Our target was leucine-responsive regulatory protein, a member of a family of transcription regulators. The site combined a β-strand with a neighbouring helix and offered both polar and hydrophobic side chains.

The target's sequence was: MPQFDEFEVKILDILQRDGRKPVSEIAQEIGLSNTPCARRFEALQEAGVIKGFAARIGRRAVGLMVEVFVQVRLVSHSDDSPEKFIAAVQRMDEVSACWTMTGDYDFLLHVMVPSVDDLNAFVMHRLMRLSGVRDVHTQLVLQNIKGPGHVPLGHLRP

We started from this 85-residue minibinder: VKLSPEEREALRRLVLTAIEEIMELEPGQTLSIEVSSPEARFLFGLRGDMDKEEVRRRLERALRLLEEDPEEFARRYAGKDVALQ

Predicted starting complex, target first:
Amino acid sequence: MPQFDEFEVKILDILQRDGRKPVSEIAQEIGLSNTPCARRFEALQEAGVIKGFAARIGRRAVGLMVEVFVQVRLVSHSDDSPEKFIAAVQRMDEVSACWTMTGDYDFLLHVMVPSVDDLNAFVMHRLMRLSGVRDVHTQLVLQNIKGPGHVPLGHLRP
Amino acid sequence: VKLSPEEREALRRLVLTAIEEIMELEPGQTLSIEVSSPEARFLFGLRGDMDKEEVRRRLERALRLLEEDPEEFARRYAGKDVALQ
């Protein structure tokens, strides 16, 4: 089981809020000199605890005015298969995330498109046309209250 | 119940697309769309085996009400499936 010291937890917490913060500034903030801070940072990357760095893009700023969660149920028999659906969804740029789910639906998709007309075209002409898609339930996001991107670290406190 | 201008526009566009969508659904397929606000929830439950002309008329009636009296639209349809009213 991986365990983290208090400095590693602080490094993770800082970087998930400000991924461009230089190691020297992180060190100063958490009370380490540069070398031991850099070693911890590198170890966290090598271990895959820090999976990478990317810009966060505001969807409205780039014109994606419609955000939805889409639940999909496939026909119950398996000959066409979840695998074909998964492969198709992997190629859909409009789908920013996809999960398998318990319950009445098989998949949950997070979708961003520029307009309601684009949503309709995506759902009716792309998603509903995939082999085996039977039921689709779409829920529009009206307001983002919190997140995404936060990973809670409170369970790591000593 | 009051609908914000953004909610009214989203609902208007969704009703318009639902009118088109019911005509394109295949038997055996369903499409449902939920719009939730702090004030109300609206559902559009479309099935390919529905009487499509009747559903189209219901949706057109709902669209007219939304345009003419959004507060009455909200009173009539909140918590209900608009396609069944």
């Amino acid at each position: 089981m991986p365990q983290f010291d208090e400095f590693e937890v602080k490094i993770l917490d800082i970087l998930q809020r400000d991924g461009r913060k230089p190691v020297s500034e992180i060190a100063q903030e958490i009370g380490l000199s540069n070398t031991p801070c850099a070693r911890r940072f590198e170890a966290l990357q090598e271990a895959g605890v820090i999976k990478g760095f990317a810009a966060r893009i505001g969807r409205r700023a780039v014109g994606l005015m419609v955000e939805v969660f889409v639940q999909v149920r496939l026909v119950s028999h398996s000959d066409d298969s979840p695998e074909k659906f998964i492969a198709a969804v992997q190629r859909m740029d409009e789908v920013s995330a996809c999960w398998t789910m318990t319950g009445d639906y098989d998949f949950l998709l997070h979708v961003m498109v520029p307009s309601v007309d684009d949503l309709n075209a995506f759902v009716m002409h792309r998603l509903m046309r995939l082999s085996g898609v039977r039921d689709v339930h779409t829920q529009l996001v009206l307001q983002n209250i919190k997140g995404p991107g936060h990973v809670p670290l409170g369970h790591l406190r000593p | 119940v009051k609908l914000s201008p953004e909610e009214r526009e989203a609902l208007r566009r969704l009703v318009l697309t639902a009118i088109e969508e019911i005509m394109e659904l295949e038997p055996g397929q369903t499409l449902s769309i939920e719009v939730s606000s702090p004030e109300a929830r609206f559902l559009f439950g479309l099935r390919g085996d529905m009487d499509k002309e009747e559903v189209r008329r219901r949706l057109e009636r709902a669209l007219r009400l939304l345009e003419e009296d959004p507060e009455e639209f909200a009173r009539r349809y909140a918590g209900k499936d608009v396609a069944l009213q």

The binder's first strand paired with the target strand from Arg134 to Leu140, while its first helix lay against the target helix around Val116, Asn120 and Met124. Every structure and every effect on binding here was computed, not measured. Each candidate was built from, and compared with, the best design so far, which I'll call the template.

The first candidate combined Glu21→Leu, Thr30→Glu and Glu34→Asn, and was predicted to diminish binding sharply. In the template, Glu21 had rested against target Asn120 and Met124, Thr30 had hydrogen-bonded to target Asp135, and Glu34 to target His137 and Gln139. The candidate could not be placed reliably on the target, and no single mutation could be blamed.

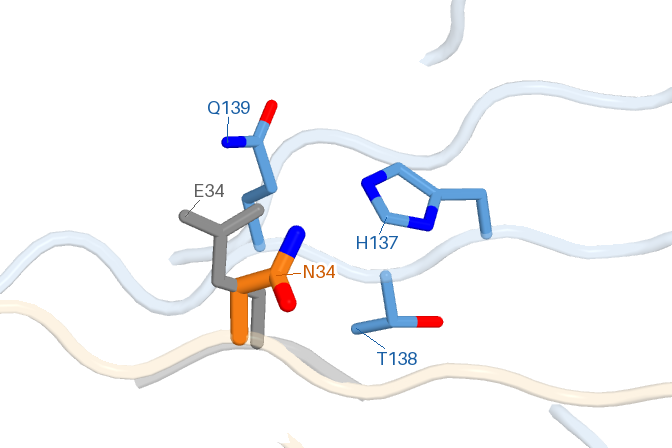
Glu34→Asn is shown with target His137, Thr138 and Gln139, with the old side chain gray, the new one orange and the target blue. Each close-up shows one of several predicted models, with close polar atoms joined by dashes; the discussion ignores those that don't recur across predictions.

Leu25→Met, in the loop after the binder's helix, was predicted to diminish binding. Either side chain touched target Met124. Elsewhere, binder Leu31 gained contact with target Met128, while Glu34 lost its hydrogen bond to target Gln139, a loss that may have mattered more.

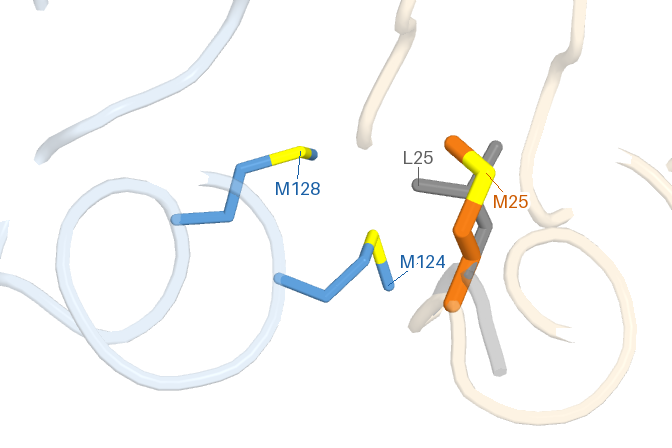
Leu25→Met appears with target Met124 and Met128.

For Thr30→Phe, Leu31→Ile and Ser32→Ala, neighbours in the binder's strand, the prediction was diminished binding. Backbone pairing survived, and residue 31 traded target Val136 for Met128. But the hydroxyls at 30 and 32 were gone, along with their hydrogen bonds to target Asp135 and His137. Those bonds may have outweighed the packing gained elsewhere.

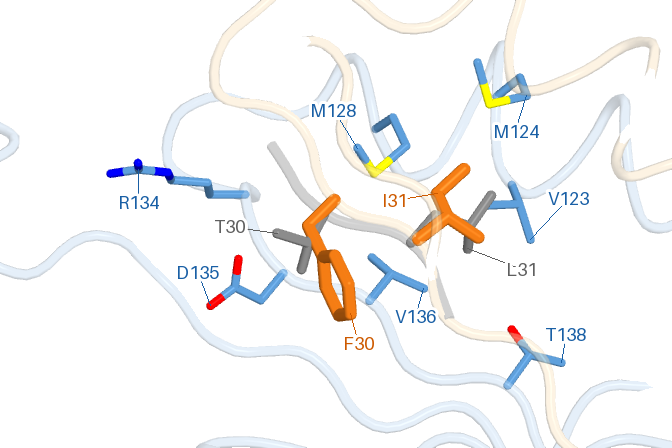
Thr30→Phe and Leu31→Ile are shown with target residues including Met124, Met128, Asp135 and Val136.

Glu26→Leu left predicted binding about the same. Neither side chain at this loop position made lasting contact with the target, which probably explained the tolerance. Binder Leu14 lost touch with target Val116 at no evident cost, and the template stayed as it was.

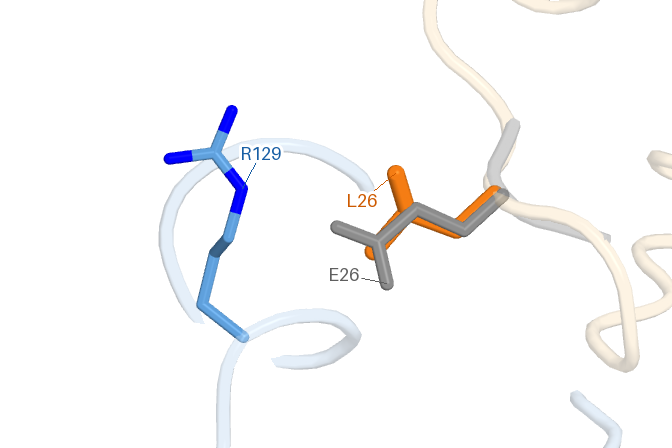
Glu26→Leu is drawn with target Arg129.

Next came Glu34→Phe, which was predicted to diminish binding. The glutamate had hydrogen-bonded to target His137 and Gln139, while its backbone paired with Thr138 and Leu140. A phenyl ring cannot supply those side-chain bonds. That was a plausible cause, although this candidate yielded no dependable complex to inspect.

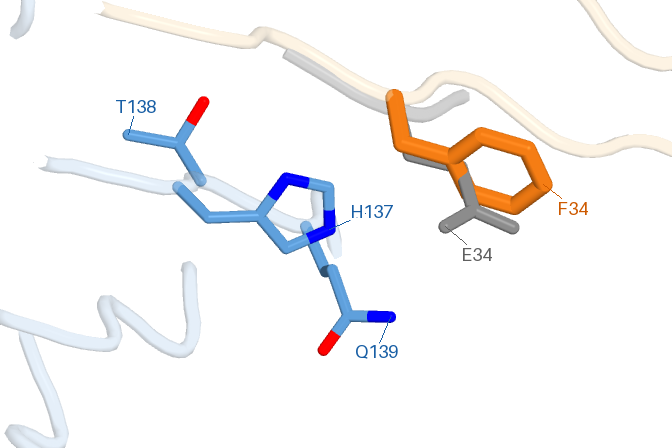
Glu34→Phe is shown with target His137, Thr138 and Gln139.

Together, Leu25→Ile, Leu31→Met and Glu34→His were predicted to diminish binding. Ile25 still met target Met124, and Met31 exchanged target Val136 for Met128. His34 kept the bonds to target His137 and Thr138 but lost those to Gln139 and Leu140, suggesting that this end of the strand pairing had loosened.

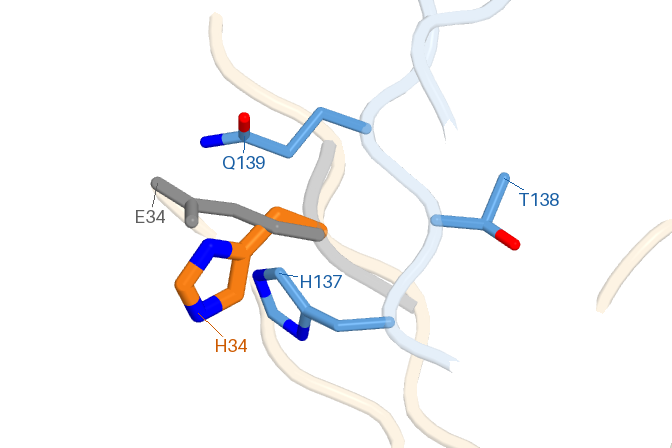
Glu34→His appears beside target His137, Thr138 and Gln139.

With Val35→Ile, one step along the strand, predicted binding was essentially unchanged. Valine had only grazed target Leu140 and Leu142, whereas the larger isoleucine settled against Leu142. That extra contact apparently added little, and the mutation was not kept.

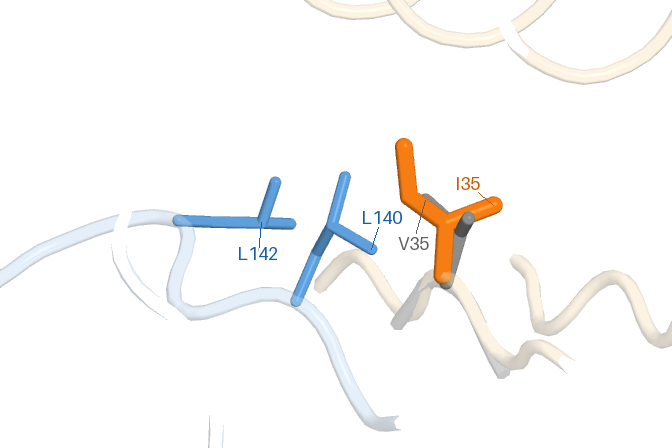
Val35→Ile is drawn with target Leu140 and Leu142.

A candidate carrying Glu21→Asn, Leu25→Met and Ser32→Gln made no real difference to predicted binding. Asn21 formed a hydrogen bond to target Asn120, and Met25 stayed against target Met124. Gln32 kept its backbone pairing but leaned on target His137 instead of bonding to it. Since Leu25→Met alone had been unfavorable, gains and losses may have cancelled. The starting design remained the template.

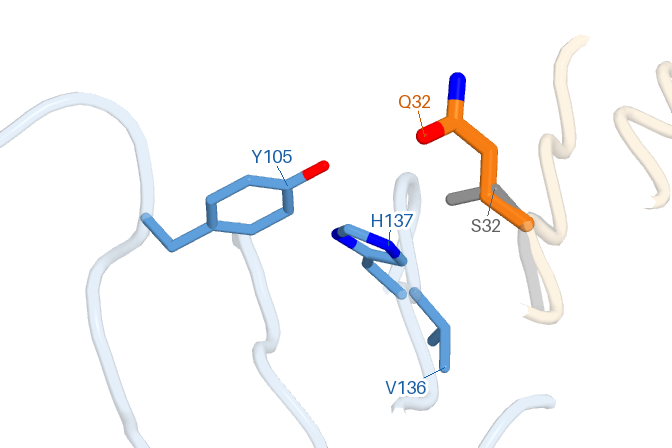
Ser32→Gln is shown with target Tyr105, Val136 and His137.

Glu21→Asp, in the binder's helix, was predicted to boost binding. Glutamate had simply rested against target Asn120 and Met124. Aspartate, with the same charge but one methylene fewer, hydrogen-bonded to Asn120 and still touched Met124. The shorter side chain seemed to fit better between the helices, even though binder Leu31 lost contact with target Val123. This candidate became the template.

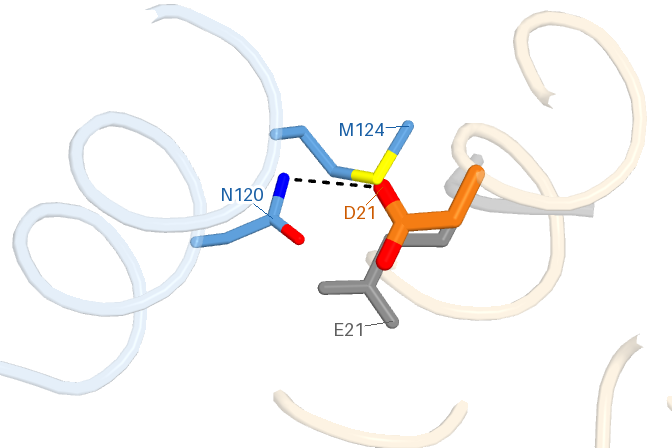
Glu21→Asp appears with target Asn120 and Met124.

On that background, Leu14→Met, Thr30→Glu and Glu34→Thr were predicted to diminish binding greatly. Met14 kept target Val116 and also reached Leu140. Glu30, however, replaced a hydrogen bond to target Asp135 with a negative charge close to that acidic side chain, and Thr34 lost the bonds to target Gln139 and Leu140. Repulsion and a shortened strand pairing probably both contributed, but their shares could not be separated.

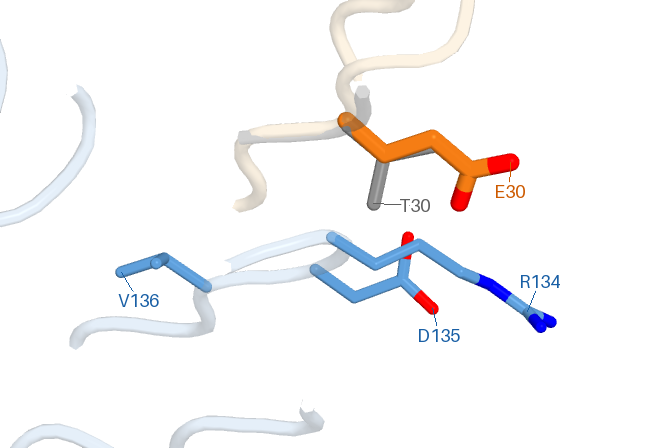
Thr30→Glu is shown with target Arg134, Asp135 and Val136.

The prediction for Arg13→Ile, in the binder's helix, was diminished binding. In the current template, arginine touched target Val116 and formed a salt bridge with Asp117. Isoleucine preserved only the hydrophobic contact, and new packing elsewhere apparently did not repay the lost charge pair.

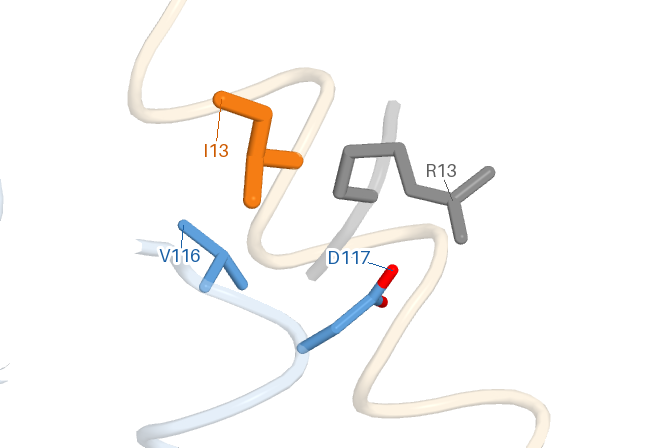
Arg13→Ile is drawn with target Val116 and Asp117.

Ile33→Gln, in the binder's strand, was predicted to diminish binding severely. Isoleucine had only brushed target Thr138 and Leu140, and the candidate had no trustworthy bound arrangement, so the contacts did not explain the result. Perhaps Ile33 supported the binder's own fold in a way that polar glutamine could not.

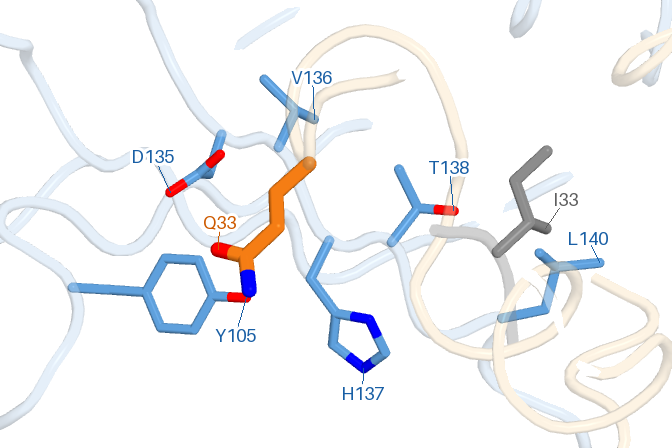
Ile33→Gln is laid onto the template's pose, with target residues including His137, Thr138 and Leu140.

Three helix mutations, Arg13→Ile, Thr17→Phe and Glu20→Met, were jointly predicted to boost binding. Where Thr17 had touched only target Asn120, phenylalanine spread across Leu119, Asn120, Val123 and Thr138, spanning the target's helix and strand. Glu20 had hardly reached the target, but methionine lay against its Val116 and Asn120. Ile13 again gave up the salt bridge. Because that mutation had been unfavorable alone, the gain probably came from broader packing at 17, 20 or both. All three passed into the new template.

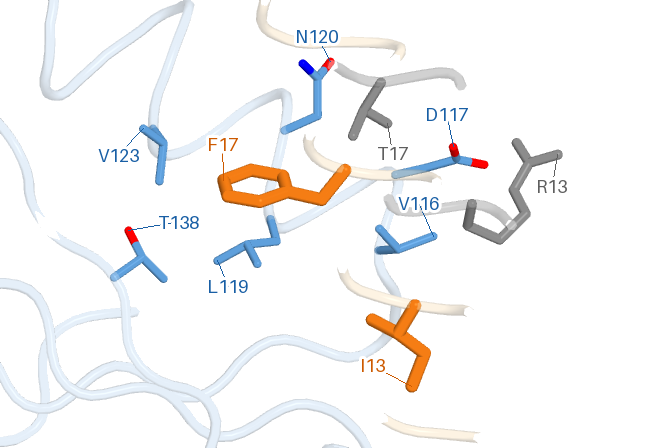
Thr17→Phe and Arg13→Ile appear with target Val116, Asp117, Leu119, Asn120, Val123 and Thr138.

Then Asp21→Ala was predicted to boost binding. Alanine surrendered the hydrogen bond to target Asn120 but stayed against Met124, while binder Glu7, Ile13 and Glu34 gained packing with target Leu142, Val66 and His137, respectively. With binder Phe17, Met20 and Glu24 already around Asn120, a small, uncharged side chain may have been easier to bury than a carboxylate. Alanine was carried forward.

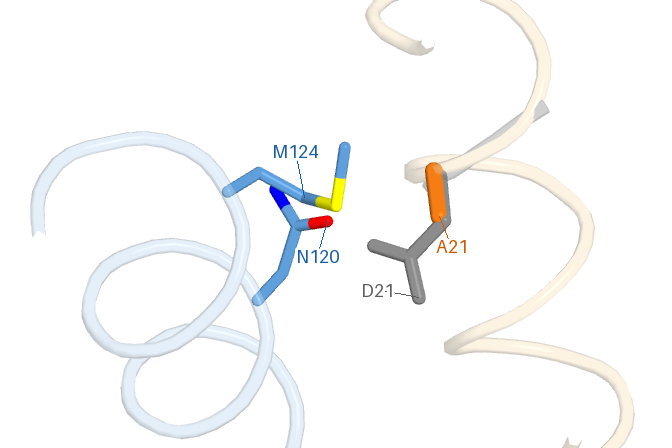
Asp21→Ala is shown with target Asn120 and Met124.

Predicted binding held about level with Thr30→Ser. Serine kept both the backbone pairing with target Arg134 and Val136 and the hydrogen bond to Asp135, suggesting that threonine's methyl group was dispensable. The template retained threonine.

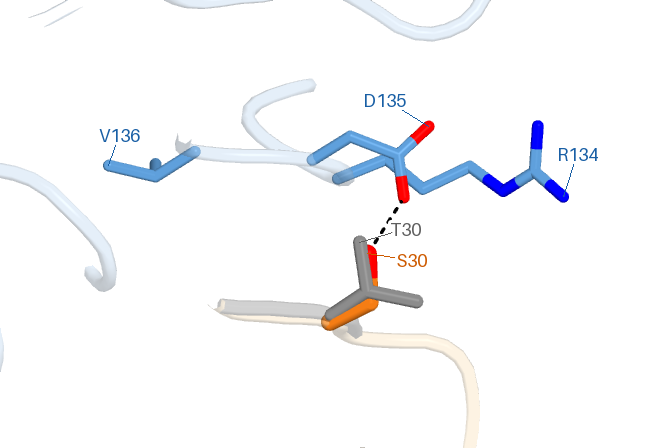
Thr30→Ser is drawn with target Arg134, Asp135 and Val136.

The best design overall therefore differed from the start by Arg13→Ile, Thr17→Phe, Glu20→Met and Glu21→Ala. Together these were predicted to boost binding greatly, and the interface was modelled with confidence.

Its sequence was: VKLSPEEREALRILVLFAIMAIMELEPGQTLSIEVSSPEARFLFGLRGDMDKEEVRRRLERALRLLEEDPEEFARRYAGKDVALQ

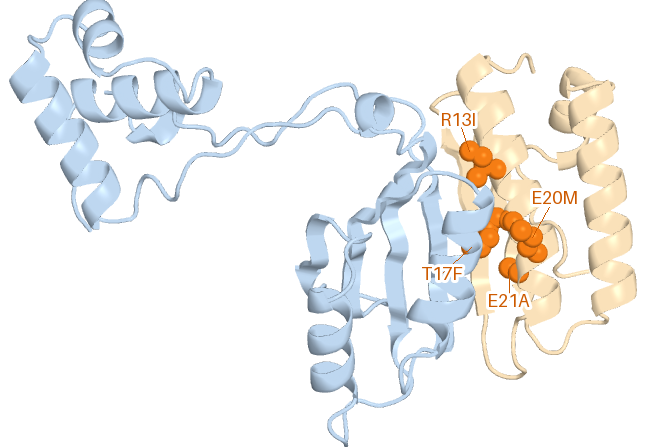
The whole final complex is shown with the target pale blue, the binder pale orange and the side chains that differ from the start as orange spheres.

So what did this target want from a binder? Against its helix, the predictions favored a largely hydrophobic face: aromatic Phe17 together with Met20, a small side chain at 21, and leucine rather than methionine at 25, with Glu24 bonding to target Asn120 and His125. Isoleucine at 13 was acceptable alongside Phe17 and Met20, but without them the salt-bridging arginine did better.

Along the target's strand, the predictions favored backbone pairing through binder positions 30, 32 and 34, supported by polar side chains: a small hydroxyl at 30, serine at 32 and glutamate at 34. Between them, the best design kept hydrophobic Leu31 and Ile33. The changes to avoid were a polar residue at 33, probably a negative charge facing target Asp135, and replacing Glu34, since every candidate without it was predicted to bind less well.